# An antibody Fv against a VbhA antitoxin domain, residue by residue

The surface covered by this antibody Fv ran from the target's N-terminal segment, across a hydrophobic patch, to a helix rich in charged and polar side chains. The target was an antitoxin VbhA domain-containing protein from Paenibacillus.

Target sequence: MAVKKTLKTEARSISAPRYALDELETHAKELFEVRAEVLAGAMYGADGELFTVTEVKERIQQFMKAKVD

Starting Fv: VH: EVQLVESGGGLVKPGGSLRLSCAASGFTVGSFEMHWVRQAPGKGLEWVSSISGSSGSTYYADSVKGRFTISRDNSGNSLFLQMNSLRVEDTAVYYCARQEMYIDDDGGSILLDNWGQGTLVTVSS VL: QSVLTQTPSASGTPGQRVTISCSGSRSIIGRGSIYWFQQFPGAAPQLLIYRNSNRPSGVPARFSGSKSDTSASLAISGLRSEDEAHYYCAAYELSSSSWVFGGGTKVTVL

Modelled complex:
Amino acid sequence: MAVKKTLKTEARSISAPRYALDELETHAKELFEVRAEVLAGAMYGADGELFTVTEVKERIQQFMKAKVD
Amino acid sequence: EVQLVESGGGLVKPGGSLRLSCAASGFTVGSFEMHWVRQAPGKGLEWVSSISGSSGSTYYADSVKGRFTISRDNSGNSLFLQMNSLRVEDTAVYYCARQEMYIDDDGGSILLDNWGQGTLVTVSS
Amino acid sequence: QSVLTQTPSASGTPGQRVTISCSGSRSIIGRGSIYWFQQFPGAAPQLLIYRNSNRPSGVPARFSGSKSDTSASLAISGLRSEDEAHYYCAAYELSSSSWVFGGGTKVTVL
């Protein structure tokens, strides 16, 4: 199994990789179908410096539910 | 190497129960969103359930809500599907699949790229 | 609920180009990403195309994907007998952490 030949590819195969918010924000539309501002709002006050894509997805899901309500 | 092996399929009467297992190797099951996808004989793929790689939140297709329960055992590195109140229309090959979510030089990606071989569930009188 | 609709069959002779279509709403296709899976008889599906047009390592360049606002296409150029399989389009729905699959297209090589 291979997607791309990078150092992150091997680490991604064993455990979920972590990213800084600015890197996640750069890819907000690709990963989460939201603008970077929505991601920044959802992550405001989050503990820590590095996050998995899944952690960010779940915070965005909660953030979008609260805004609609 | 990433491997997923399903087991626990078999023949069961309507109203019965089965528990499917998916043994994972080469990765930590609790770190990834995991899915069950089924395929009735001669039919297309149907998504069944998922469990989050972070919170462990669970999600279900409407057709199985209230009857099926997805779970995982991180110490045993396994995913499960408890199927209760089985119906003839639940007859299918059941696959477990790992979802990857990552960023690389070409951008952000969500992939459903690692599948087991499937286990057959037959619900018949 | 979101739906992806595929033509049920397509055919061609070796060397021909075959195109498979996948229709859906603007939200699932236009603003989302489309995936394609290849499935041989008796085997699990295999990822063929991700994020509309990207090929995983090992997938031949004769497979290509494209999309518009409400339609996605998989093209197989230089059709070979080993391409005879079922092909499924799919999309991931973030709000429900779920996958939506098209009904599948059987490609027959004549």

Every structure and effect on binding described here was a computational prediction, not an experimental measurement. H: and L: mark the antibody's heavy and light chains, unprefixed residues belong to the target, and numbering is sequential along each chain.

At the start, CDR-H1 lay against I14, S15 and A16, while CDR-H3 set H:I103 into the patch around Y19, L24 and L31. On the polar helix, CDR-H1 and CDR-L3 converged on K57, and CDR-H2 met E58. Each design was compared with the parent sequence, meaning the best one up to that point.

## The heavy-chain loops and their light-chain neighbors

Design 1 combined H:S31W with H:Y102W and ranked worse. H:S31 had only grazed S15 and A16, whereas H:Y102 had rested against R12. The variant could not be placed reliably on the target. Tryptophan may have been too bulky at either site, but the two were not tested separately.

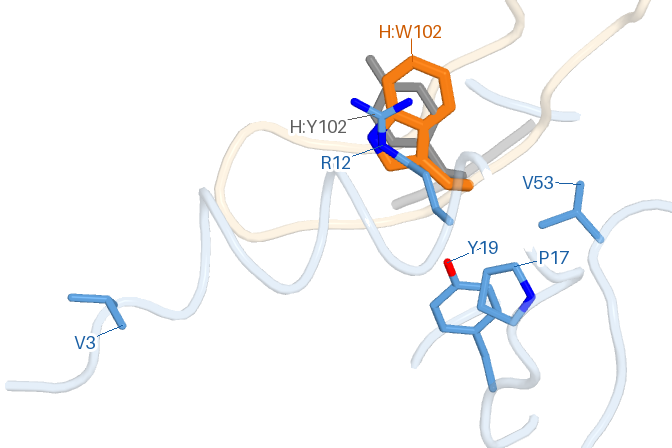
H:Y102W near R12, P17 and Y19, with the old side chain in gray, the new one in orange and target residues in blue. These views use one predicted model apiece and draw its polar contacts as dashes; some don't hold up in repeat predictions, and the text doesn't count them.

With H:F27R, H:S55Y and H:G108H, design 2 showed a large decrease in predicted affinity. In the parent sequence, H:F27 covered I14, H:S55 hydrogen-bonded to E58, and the H:G108 backbone bonded to E30. No dependable complex emerged. Arginine is a poor stand-in for a phenyl ring against isoleucine, although any of these substitutions could have been responsible.

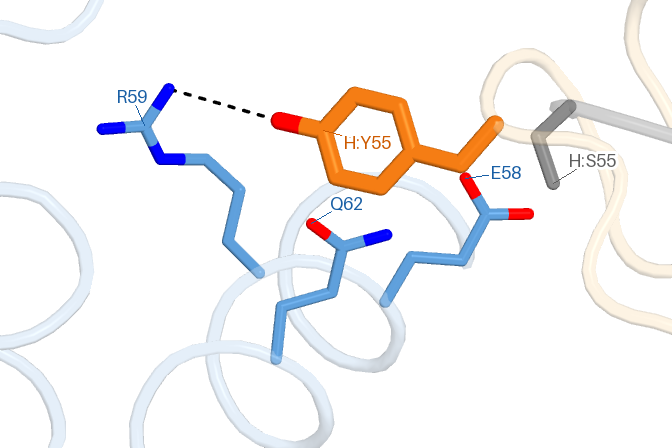
H:S55Y beside E58, R59 and Q62.

Design 3, carrying H:T28Y, H:I110Y and H:D113I, was disfavored by the calculation. H:T28 had shared a main-chain hydrogen bond with I14, H:I110 had leaned on L31, and H:D113 had no lasting partner on the target. The new geometry was uncertain, so a poor fit of tyrosine against L31 is only a guess.

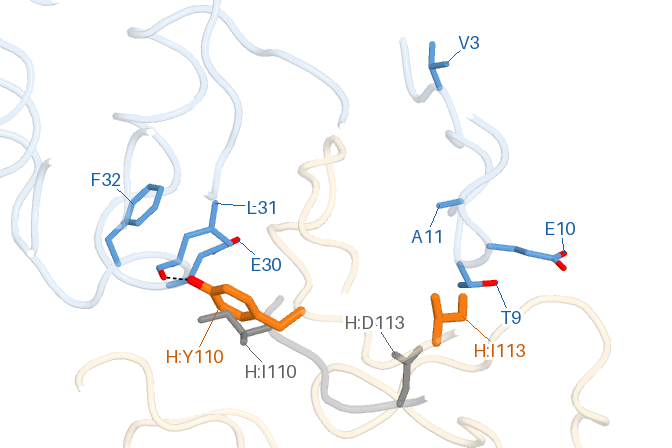
H:I110Y and H:D113I, with target residues including T9, E10, L31 and F32.

H:I103V and L:Y92H together made design 4, which ranked far worse. H:I103 had nestled among Y19, E23, L24, H27 and L31, with its backbone bonded to Y19, while L:Y92 had hydrogen-bonded to K57. Both replacements were shorter and may have fallen short of those partners, but there was no trustworthy model to check.

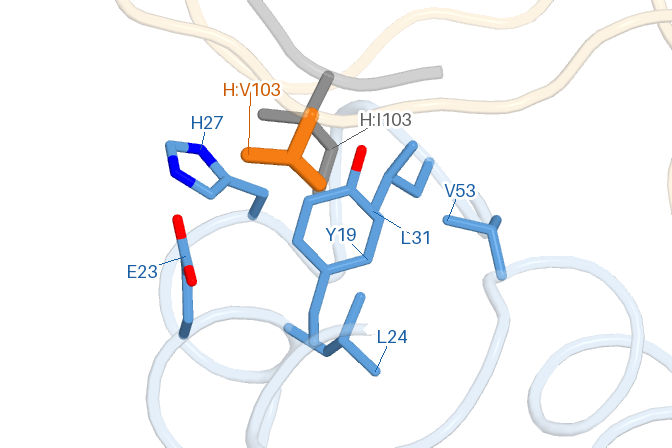
H:I103V among Y19, E23, L24, H27 and L31.

Design 5 introduced H:S55Y, H:G108I and L:S57I, and predicted affinity decreased. The original heavy-chain residues had bonded to E58 and E30, respectively, and L:S57 had brushed V3. The variant's placement was unresolved. A beta-branched isoleucine allows far fewer backbone conformations than glycine, which could have strained CDR-H3.

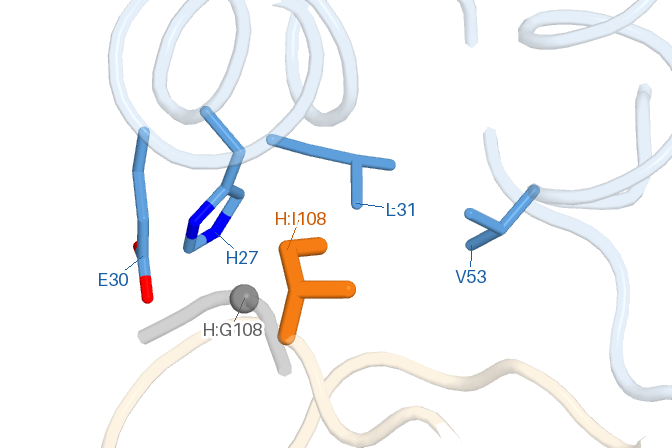
H:G108I near H27, E30 and L31.

## Around E30, E33 and K57

The single substitution L:R31S in design 6 left the ranking essentially unchanged and was not kept. Arginine and serine alike made only glancing contact with E33, although L:L94 lost its packing against that residue. The CDR-L1 arginine apparently contributed little, despite having an opposite charge nearby.

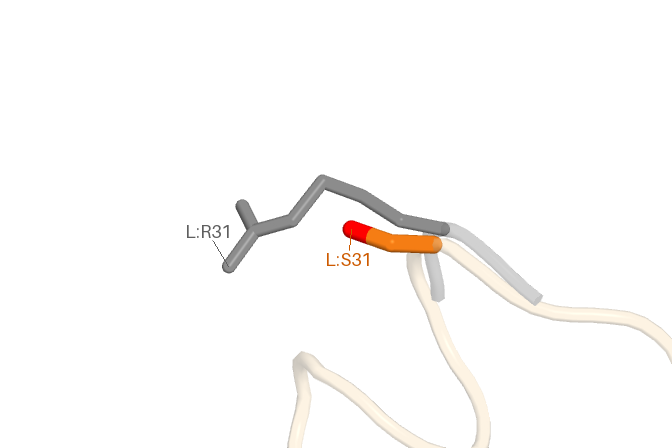
L:R31S, with no target residue close enough to be drawn.

Design 7 paired H:R98A with H:G108Y and was strongly disfavored. H:R98 had donated a hydrogen bond to the backbone of S13, which an alanine side chain cannot do, and tyrosine added a large ring where the glycine backbone had met E30. Either could explain why the calculation found no convincing arrangement.

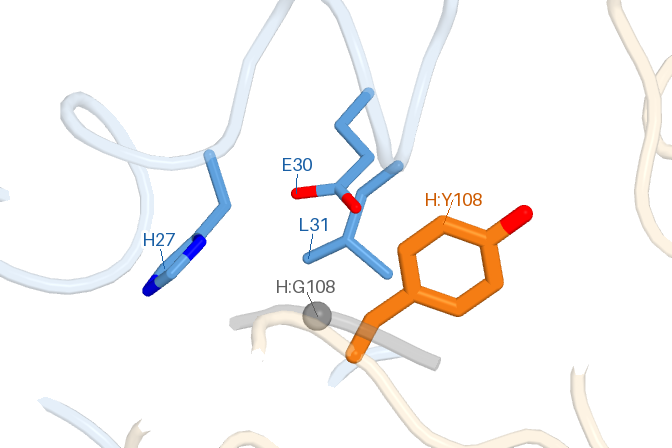
H:G108Y next to H27, E30 and L31.

Design 8 brought in H:E33D, H:N114D and L:L94F, and predicted affinity increased. The shorter H:D33 kept the salt bridge to K57 and added a hydrogen bond to T54. L:F94 retained the leucine's contacts with F32 and K57 and its backbone bond to Q61, while trading packing against E33 for I60 and Q61. Position H:114 made no steady contact before or after, and L:Y92 lost its bond to K57.

A better-placed carboxylate and a broader hydrophobic side chain were plausible reasons, though neither was isolated. All three substitutions entered the parent sequence.

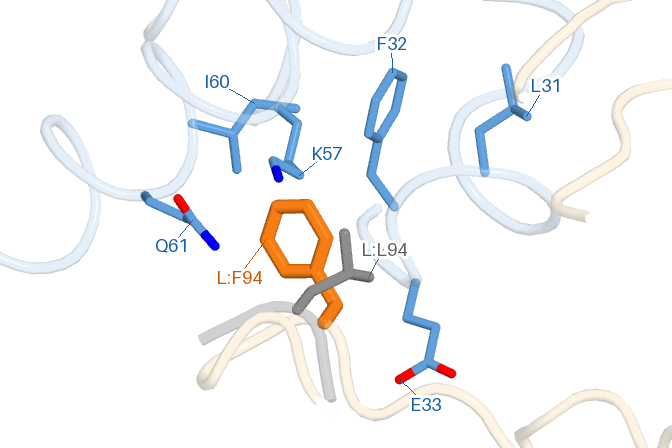
L:L94F among F32, E33, K57, I60 and Q61.

## CDR-H3 along the H27 to L31 helix

H:G107L, in design 9, made no appreciable difference to predicted affinity and was not carried forward. Like the glycine, the leucine only skimmed H27 and E30. New packing appeared elsewhere, between H:M101 and K57 and between L:R51 and E30, without lifting the ranking.

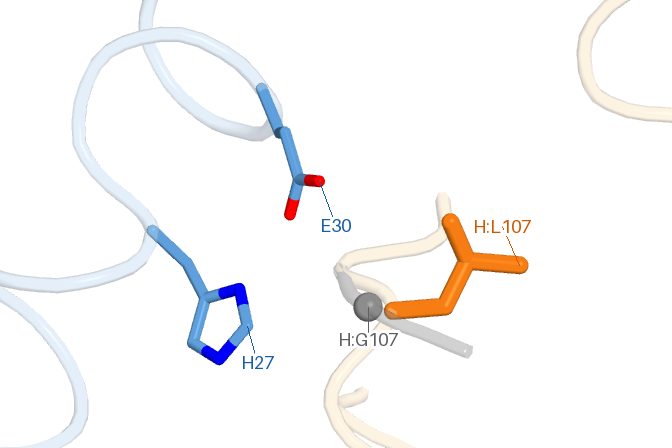
H:G107L beside H27 and E30.

Design 10 joined H:G108L to H:D114W and ranked far worse. The glycine backbone had bonded to E30, whereas H:D114 had not engaged the target. As with the earlier replacements of H:G108, no clear binding mode remained. That pattern suggested a need for glycine, with the caveat that other substitutions were always present.

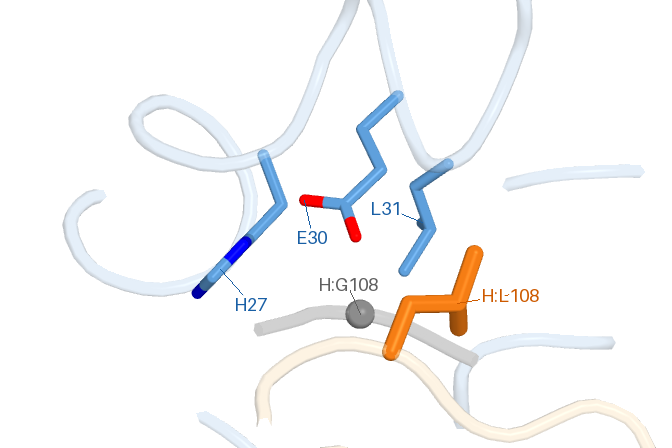
H:G108L near H27, E30 and L31.

In design 11, H:G107R alone sharply decreased predicted affinity. The glycine had sat at the fringe of H27 and E30, and the arginine variant could not be positioned with confidence. Leucine had been tolerated here and E30 offered an opposite charge, so the contacts did not explain the loss.

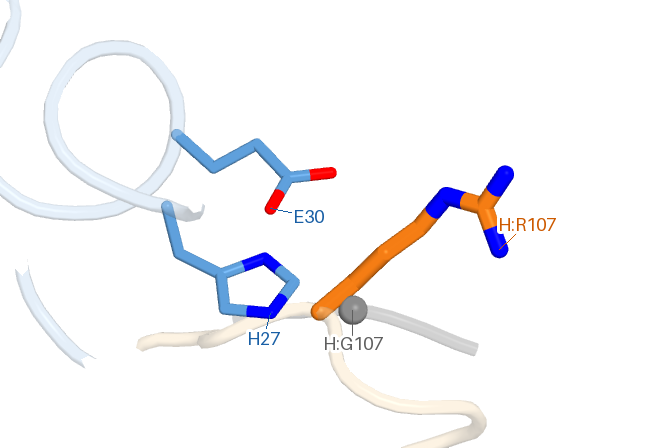
H:G107R laid onto the parent sequence's pose, near H27 and E30.

Design 12 carried only H:S109P, and the calculation strongly disfavored it. The serine's faint contact with L31 disappeared, and the Fv shifted on the target. Proline restricts the backbone and removes its amide hydrogen, so an altered loop shape probably mattered more than that small contact.

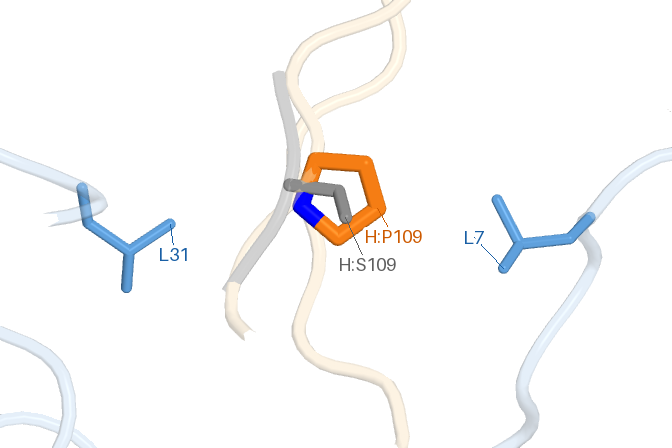
H:S109P with L7 and L31.

H:I103Y gave design 13 a far worse ranking. The isoleucine had fitted between Y19, E23, L24, H27 and L31, and with tyrosine no reliable complex was found. Taken with the valine in design 4, which was not tested alone, this suggested a site closely matched to isoleucine's size and shape.

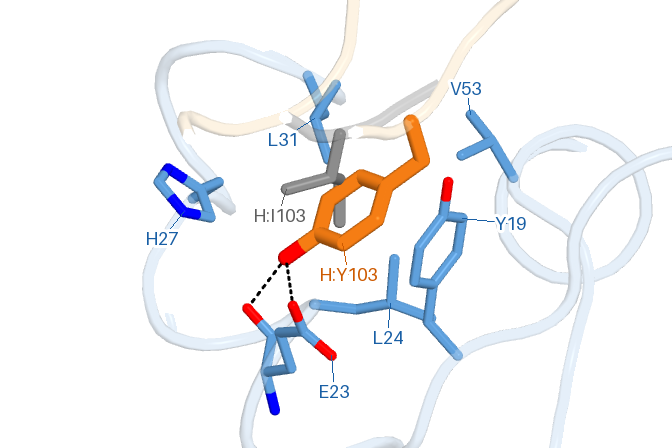
H:I103Y among Y19, E23, L24, H27 and L31.

## The E58 helix and the neighboring L31 patch

Design 14 combined H:D33R, H:S57I and H:D104E, and predicted affinity fell steeply. H:D33 had held T54 and K57, while H:S57 had scarcely reached E58 and H:D104 had no stable target contact. The new interface was poorly defined. Charge reversal beside K57 was the likeliest cause, since it would turn a salt bridge into repulsion.

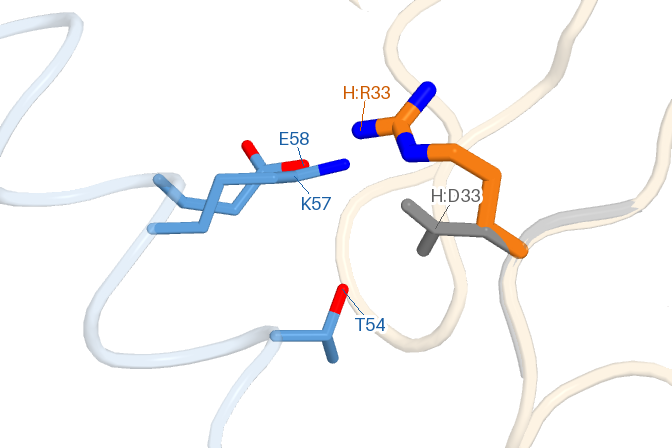
H:D33R laid onto the parent sequence's pose, near T54, K57 and E58.

With H:S55R and L:Y92S, design 15 ranked better. Where H:S55 had offered E58 a side-chain hydrogen bond, the arginine lay against E58 and bonded through its backbone, despite sitting near the like-charged R59. The light-chain substitution gave up only a marginal contact with K57.

Elsewhere, H:S52 gained packing against E58, H:S54 hydrogen-bonded to it, and L:R51 formed a salt bridge with E30, while H:T28 lost its bond to I14. A closer fit of CDR-H2 around E58 may have driven the gain, but neither substitution could be credited alone. Both joined the parent sequence.

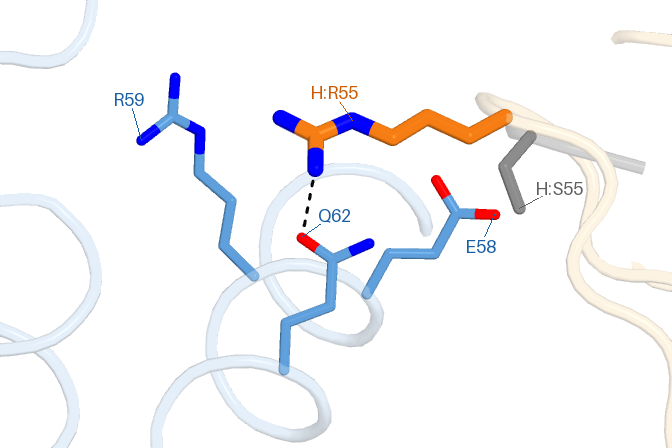
H:S55R beside E58, R59 and Q62.

Design 16, with H:S109G alone, was heavily disfavored. Glycine still brushed L31, but the neighboring H:I110 no longer rested on it. Because both flexible glycine and rigid proline fared badly, serine probably helped hold CDR-H3 in a shape that brought H:I110 to the target.

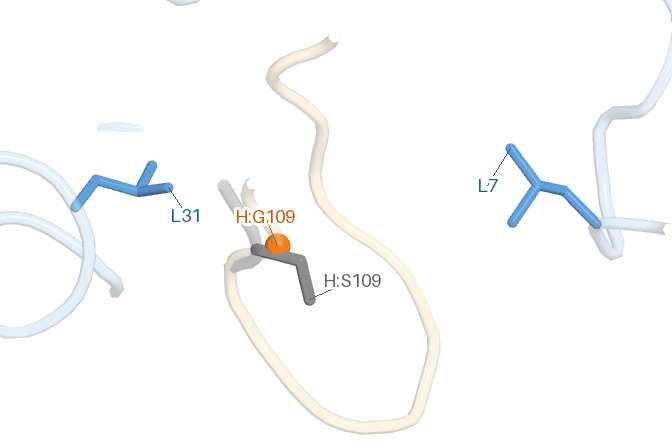
H:S109G with L7 and L31.

H:S57N increased predicted affinity in design 17, which became the parent sequence. The asparagine touched E58 as lightly as the serine had, but the backbone of H:S54 gained a hydrogen bond to that glutamate. The benefit therefore seemed indirect, perhaps from a small adjustment of the CDR-H2 turn.

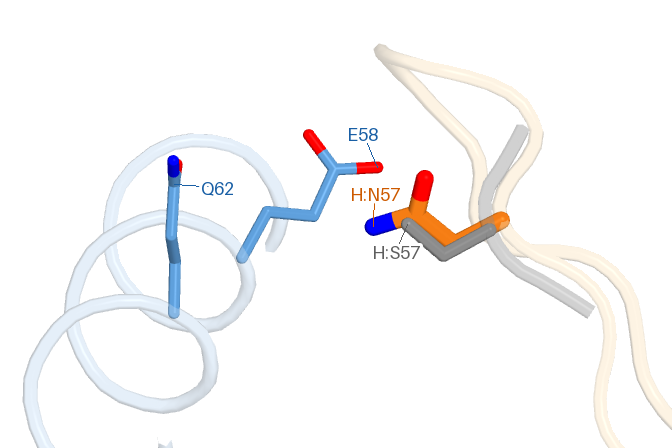
H:S57N near E58 and Q62.

Design 18 introduced H:F27I, H:S31D and H:S54K and ranked far worse. H:F27 had covered I14, H:S31 had lain at the edge of A16 and T54, and the H:S54 backbone had bonded to E58. Lysine might seem a natural partner for that glutamate, but the variant gave no credible complex, and the three effects could not be separated.

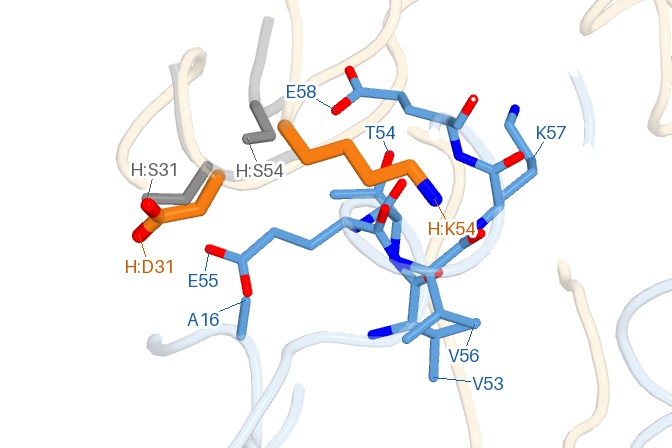
H:S54K and H:S31D laid onto the parent sequence's pose, near A16, T54, E55 and E58.

## What this target wants from a binder

The best overall was design 17, carrying H:E33D, H:S55R, H:S57N, H:N114D, L:Y92S and L:L94F. It ranked far better than the start, although its interface was predicted with only moderate confidence.

Final Fv: VH: EVQLVESGGGLVKPGGSLRLSCAASGFTVGSFDMHWVRQAPGKGLEWVSSISGSRGNTYYADSVKGRFTISRDNSGNSLFLQMNSLRVEDTAVYYCARQEMYIDDDGGSILLDDWGQGTLVTVSS VL: QSVLTQTPSASGTPGQRVTISCSGSRSIIGRGSIYWFQQFPGAAPQLLIYRNSNRPSGVPARFSGSKSDTSASLAISGLRSEDEAHYYCAASEFSSSSWVFGGGTKVTVL

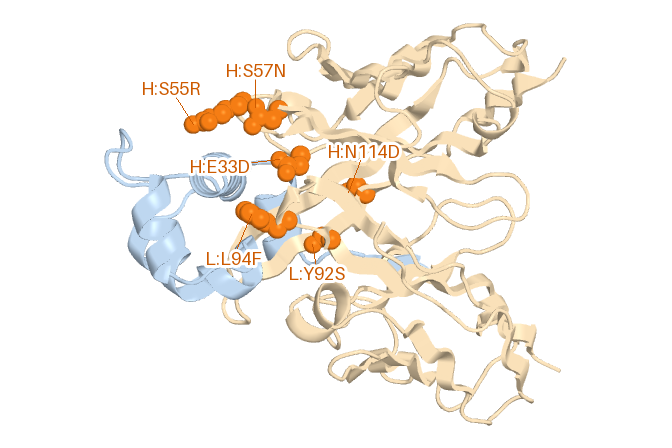
The final complex, with the target in pale blue, the binder in pale orange and side chains that differ from the start as orange spheres.

On the polar helix, the predictions favored a short acid at H:33, facing T54 and K57, and a phenylalanine at L:94, spanning F32, K57, I60 and Q61; these two arrived together. They also favored a CDR-H2 that gripped E58 through H:S52 and the backbones of H:S54 and H:R55, with asparagine at H:57. In the final model, H:R55 also hydrogen-bonded to Q62, and H:Y59 and L:S97 to Q61.

Elsewhere, the calculation favored keeping the original residues: isoleucine at H:103 in the Y19 to L31 patch, isoleucine at H:110 on L31, and serine at H:109 beside it. The best design also retained aromatic rings at H:27 and H:32 over I14 and at H:102 against R12, along with the bond from H:R98 to S13.

The clearest things to avoid, according to single-substitution predictions, were tyrosine at H:103, arginine at H:107, and proline or glycine at H:109. Combined substitutions also argued against replacing H:G108 or putting a positive charge opposite K57.